Mutations in an antibody Fv designed against a fungal CoA-binding domain

The binder covers a surface of loops and short helical stretches on a CoA-binding domain-containing protein from Pezizomycotina. All structures and outcomes here come from computation, and none has been measured in the laboratory.

Target sequence: METAIRTFFANPRFAVVGASSDTAKYGYKVFAWYLSHGLPVTGINPKTPTILEQQTVPGLDSLEAPSETSVSIITPPAITLKTVERAKELGIKVVWCQPGSENEEVLQFAKNNGITCIANGACVLVDGENGLKLAGRDWKL

Starting Fv: VH: QVQLVQSGAEVKKPGASVKVSCKASGYTFTKRYLSWVRQAPGQGLEWMGWIDPEDDWTNYAQKLQGRVTMTTDTSTSTAYMELRSLRSDDTAVYYCARHSEEDVDSLDLWGRGTLVTVSS VL: DIQMTQSPSSVSASVGDRVTITCRASQGKNIPVAWYQQKPGKAPKLLIYATSTLQSGVPSRFSGSGSGTDFTLTISSLQPEDFATYYCQQSIMYPSTFGGGTKVEIK

Backbone model:
């Protein structure tokens, strides 16, 4: 787990699939976490063009540098599988599945395709600051 | 009135299934996660899982994976929890509980509970 | 799984007493903890969330604190309506878990 988290925070850019403007949802909390830590993050939401005063993009295809982007995923497993399938095609190498976002099929796909997948209950809100330390990365508050 | 109204008590035999309902009123049903929590007689609280009514995204406690199904009907603002292959140690009061807007990790509104008794 | 170890399991107290209930997480660092009150035959009621934030409508005699793995619920001056069972909960780490409960009963 520590090696995967270190790899995750070694990339210069981040994306949040399942970013949400709904303050009662985990997609809001995770996106806000990246913003509050001053990390370069793109929110991905197919329906909401602005979240937390940041312009979002509708999908992974709109990322400027996908192979240099680590992706947090906060979606139901069926959507997560499609996201990770697309991540392979775009050269994204590391994803973080928030609790409830993965199932066996997602994990097997990531393993078979050389995608590093943080999962199994790991949460960026809990482990993210330690992950930034492991990667030697500074952050704001 | 902001409330969660649950279906009535049930008595089941081992091996049967039970489906408990939880009708929400007084808030926008799809804006909040719902958890199901159970309490065996004389025991503490056990989290069973949550559901997002917006898209039926579920996250079940591993202990119950394969035996529990949580669903919603947004047209009636009602959540359901079905527990299959019942055993005597499933005898409990089953609560539905709404996740807070301010802190998604806490449960700020609870139903009164539904007693499910599993006996041979 | 995170075990939430709650102590004491019960306490006998008089109206006006200061009551302190503790909860210890088996792992994690500064995880947010919620506290609930449950009276016999009733559903739990949220008192404290995010370790120290008082839920709207909850009397100010209730307070929460904690750091690391150790968390405390304090009732500064026990009232007759406070005789109940109290539970801590963490939800940020999977699976969500509750403490075993502390029964506060009249002396």

Residues are numbered sequentially along each chain, without an antibody numbering scheme. At the start, VH meets target residues T23 to Y26, K29, I74 to P76 and G100, while VL rests against target V126. Each candidate is built on the running best and compared with it.

The first candidate carries VH V104I in CDR-H3, where the valine packs against target Y26 and K29. The mutation is predicted to be tolerated, with no clear gain, and is not kept. Isoleucine retains both partners and also reaches target A24 and K25, so there appears to be room for an extra carbon but little reward for it.

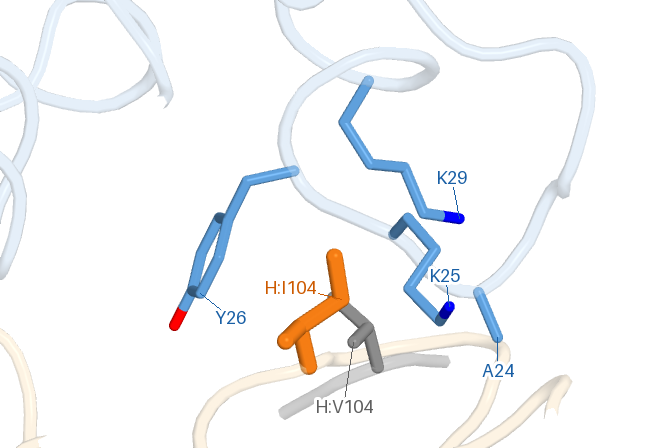
VH V104I beside target A24, K25, Y26 and K29, with the old side chain in gray, the new one in orange and target residues in blue. In every panel, a dashed line is a polar contact in that particular model; a bond that most other predictions lack is treated as absent in the text.

VL G28A in CDR-L1 is paired with VL Y94S in CDR-L3. The glycine has no stable contact, and the tyrosine grazes target P99 and G121. Together they are predicted to be advantageous, and both enter the running best. Alanine lightly touches target V126, and serine packs against P99. A smaller side chain may let CDR-L3 settle closer, and alanine may stiffen CDR-L1, but their contributions cannot be separated.

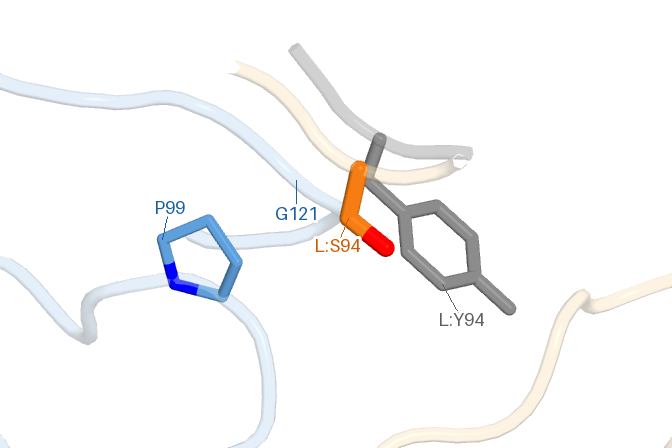
VL Y94S with target P99 and G121.

The next candidate combines VH Y33F with VL S94R. VH Y33, in CDR-H1, lies against target K25 and Y26 and hydrogen-bonds to the Y26 backbone, while VL S94 rests on target P99. The prediction is that the pair is damaging. Phenylalanine keeps the packing but lacks the hydroxyl for the bond. Arginine trades P99 for a salt bridge to target E102, and a bridge between VH K31 and target D22 disappears. Either mutation could be responsible.

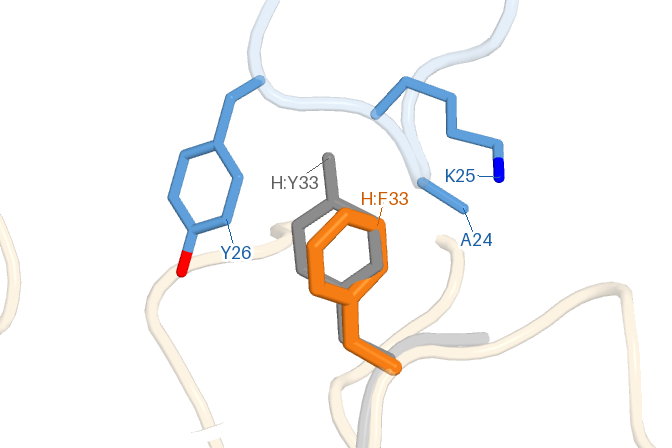
VH Y33F with target A24, K25 and Y26.

VH Y33P alters the same tyrosine on target K25 and Y26, alongside VL M93F, which replaces a CDR-L3 methionine packed on target V126. This combination is predicted to be severely damaging. The Fv cannot be placed reliably, so contacts offer no explanation. Proline could distort CDR-H1, or a rigid ring could fit poorly where methionine flexes.

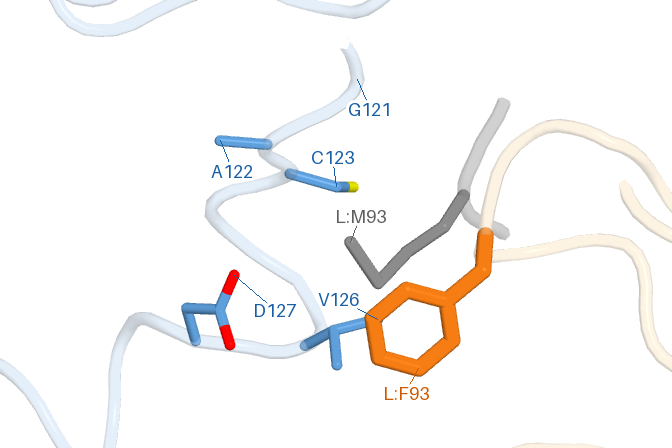
VL M93F with target G121, A122, C123, V126 and D127.

VH D103E and D105G change CDR-H3 aspartates that each form a salt bridge with target K29. The result is predicted to be damaging. Glutamate preserves its bridge, whereas glycine only brushes target Y26. VL S91 gains a backbone hydrogen bond with Y26, and VH K31 loses its bridge to target D22. A longer acid or a looser backbone may unsettle the loop.

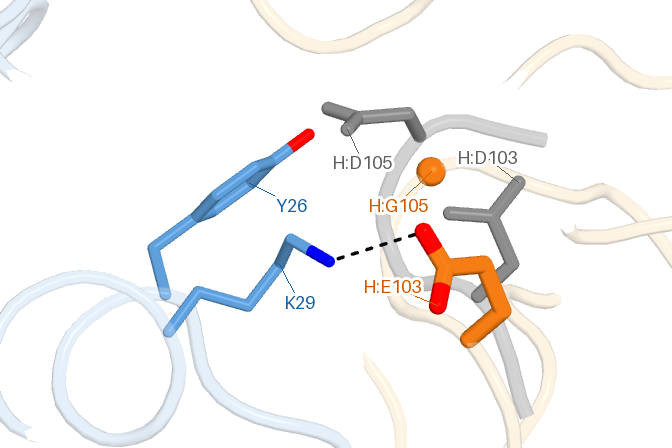
VH D103E and D105G with target Y26 and K29.

VH V104Y replaces the valine, which in the running best sits among target A24, Y26 and K29. Tyrosine here is predicted to be damaging. It keeps K29 and reaches target L125 but leaves A24 and Y26. Since isoleucine is accommodated, the ring is probably too large for the same niche.

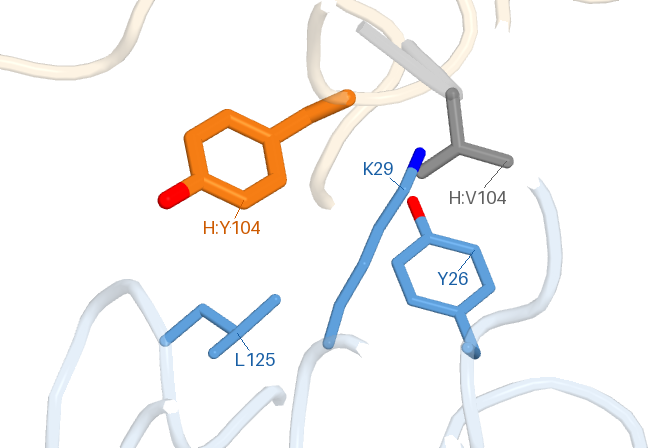
VH V104Y with target Y26, K29 and L125, the old binder overlaid on the new pose.

VL A28F enlarges the alanine that lightly touches target V126. The predicted effect is damaging. Phenylalanine packs more fully on V126, but VL S94 comes away from target P99, suggesting that bulk at this edge displaces VL.

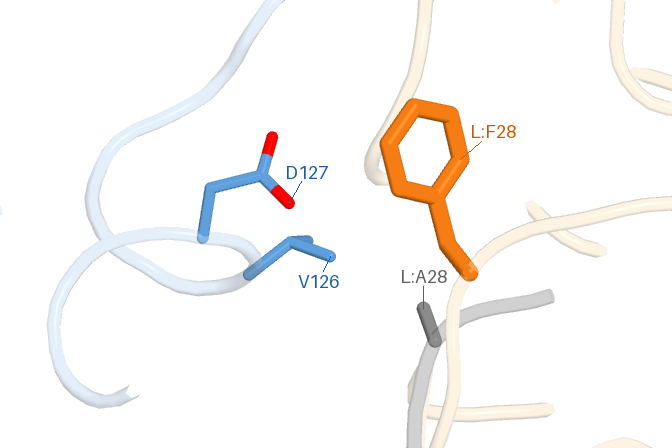
VL A28F with target V126 and D127.

In CDR-H3, VH S100L is combined with V104D. The serine skims target A24, and the valine packs on A24, Y26 and K29. A heavily damaging effect is predicted. Leucine finds no lasting partner, and aspartate only grazes K29. Loss of the valine's nonpolar packing is a likely cause, though the leucine may contribute.

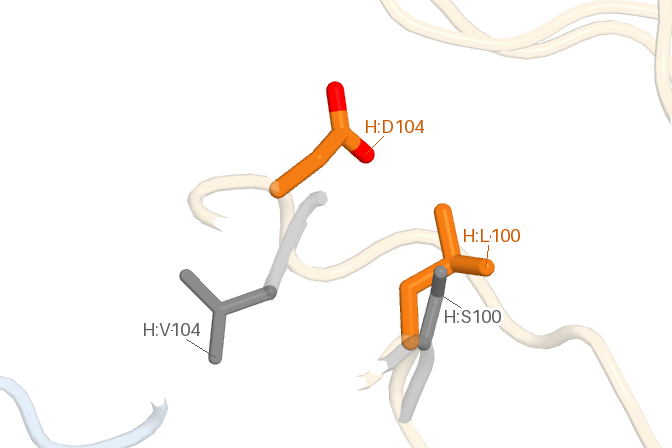
VH V104D and S100L, with the old binder overlaid on the new pose and no target residue near enough to draw.

VH D103Y and D105R replace the aspartates bridged to target K29. These mutations are predicted to be strongly damaging. Tyrosine packs on target K29 and L125 and arginine on target Y26, but both bridges vanish and VH V104 leaves target A24. Exchanging negative charge for bulk and positive charge probably suits this lysine-bearing surface poorly.

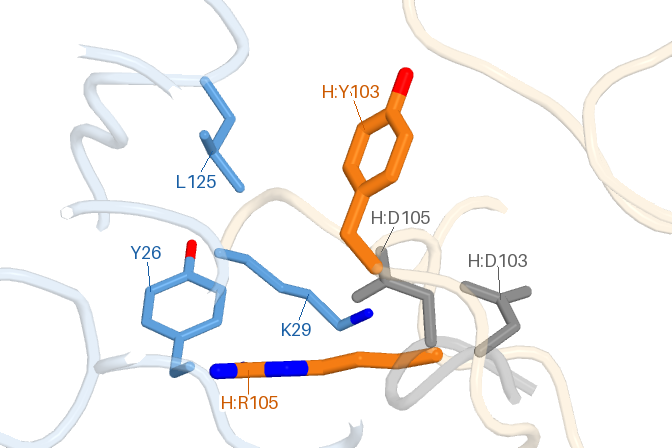
VH D105R and D103Y with target Y26, K29 and L125.

VH W50I changes a CDR-H2 tryptophan packed against target Y26, while VL A28V changes the alanine at the edge of target V126. The candidate is predicted to be damaging. Valine packs on V126, but isoleucine makes no stable contact. VH W57 also loses target I74 and T75, and the VH K31 bridge breaks. The large ring at VH 50 may support its neighbors, although added bulk at VL 28 could also be at fault.

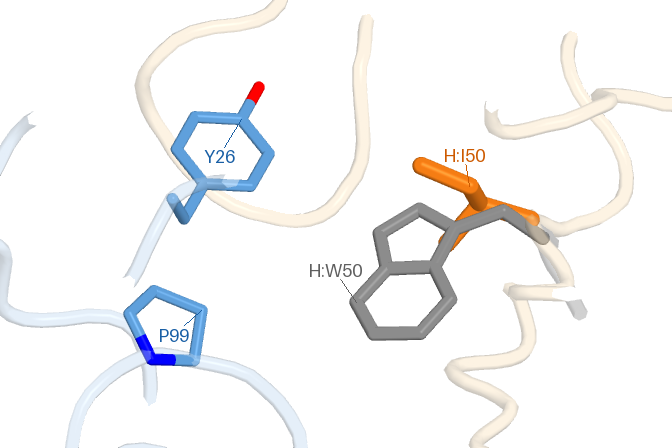
VH W50I with target Y26 and P99.

VH D52S removes a CDR-H2 aspartate that forms a salt bridge with target K25. It is predicted to be tolerated, and the running best is unchanged. Serine has no persistent contact, and both the VH K31 bridge and the VH Y33 hydrogen bond lapse. The contacts do not explain why this costs so little, but none of these polar links seems indispensable.

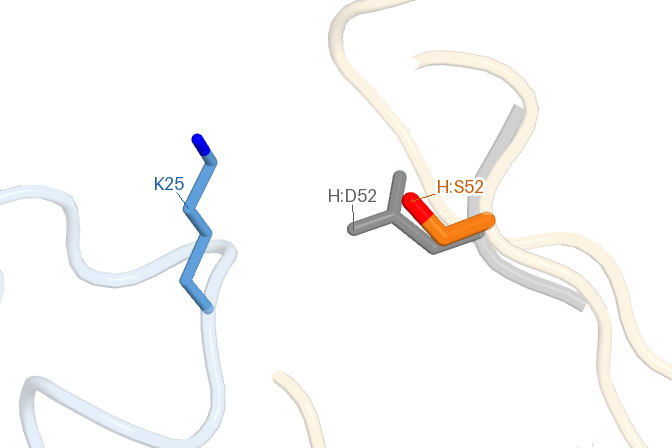
VH D52S with target K25.

VL K29R exchanges a CDR-L1 lysine that has no stable partner on the target. Arginine is predicted to be advantageous and is carried forward. It forms a salt bridge with target D127, and VH K31 gains packing on target D22. With the charge unchanged, the benefit plausibly comes from the longer reach and broader bonding of the guanidinium group.

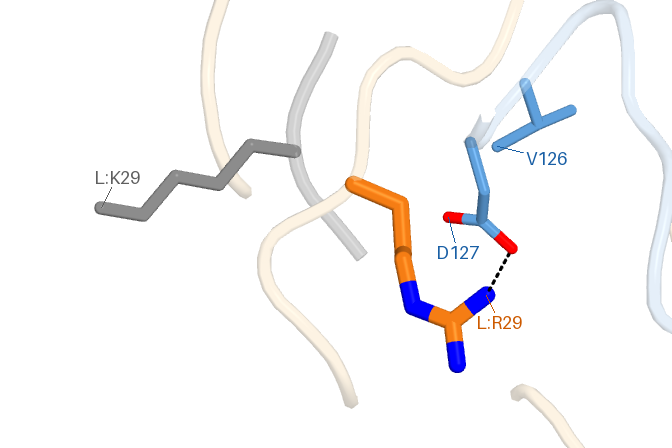
VL K29R with target V126 and D127, the old binder overlaid on the new pose.

VH D105S comes with VL S91G in CDR-L3. In the current running best, both original residues only brush target Y26. The pair is predicted to be advantageous and joins the running best. The new residues touch Y26 just as lightly, while VL I31 now packs on target V126. Smaller side chains may allow a closer approach, but neither mutation can be credited alone.

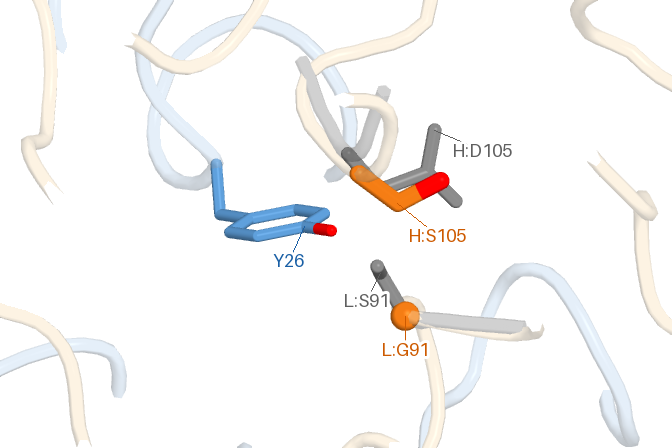
VH D105S and VL S91G with target Y26.

VH Y33S shortens the tyrosine that packs on target K25 and Y26 and bonds to the Y26 backbone. This mutation is predicted to be damaging. Serine loses those contacts, and VH K31 no longer bridges to target D22. A hydroxyl without the ring apparently cannot span the gap.

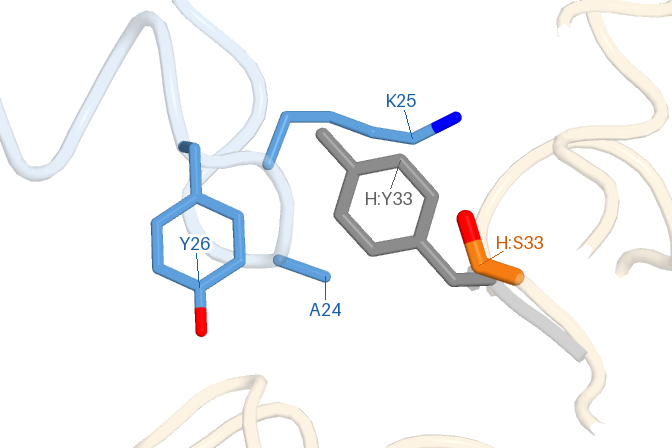
VH Y33S with target A24, K25 and Y26.

The best design overall carries VH D105S and VL G28A, K29R, S91G and Y94S. It is predicted to be far better than the starting Fv, and its interface is modelled with confidence.

Final Fv: VH: QVQLVQSGAEVKKPGASVKVSCKASGYTFTKRYLSWVRQAPGQGLEWMGWIDPEDDWTNYAQKLQGRVTMTTDTSTSTAYMELRSLRSDDTAVYYCARHSEEDVSSLDLWGRGTLVTVSS VL: DIQMTQSPSSVSASVGDRVTITCRASQARNIPVAWYQQKPGKAPKLLIYATSTLQSGVPSRFSGSGSGTDFTLTISSLQPEDFATYYCQQGIMSPSTFGGGTKVEIK

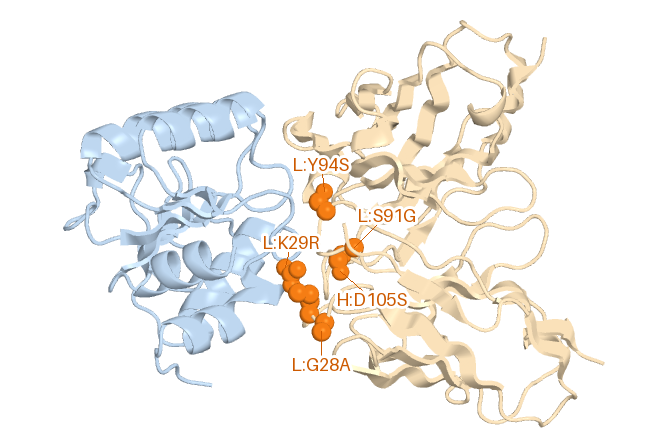
The final complex, with the target in pale blue, the binder in pale orange and side chains that differ from the start as orange spheres.

For this target, the predictions favor tyrosine at VH 33 against target K25 and Y26, and valine or isoleucine at VH 104 against target A24, Y26 and K29. VH W57 covers target I74 to P76, G100 and S101, though it is never varied. VH W50 and D103 seem worth retaining, on evidence from paired mutations only. In VL, nonpolar I31, I92 and M93 surround target V126, and arginine at position 29 pairs with target D127. Small residues are favored at VL 28, 91 and 94 and at VH 105, mostly judged in combination. The predictions argue against shrinking VH 33, placing a ring at VH 104 or VL 28 and, less certainly, putting an acid at VH 104 or a base at VH 105.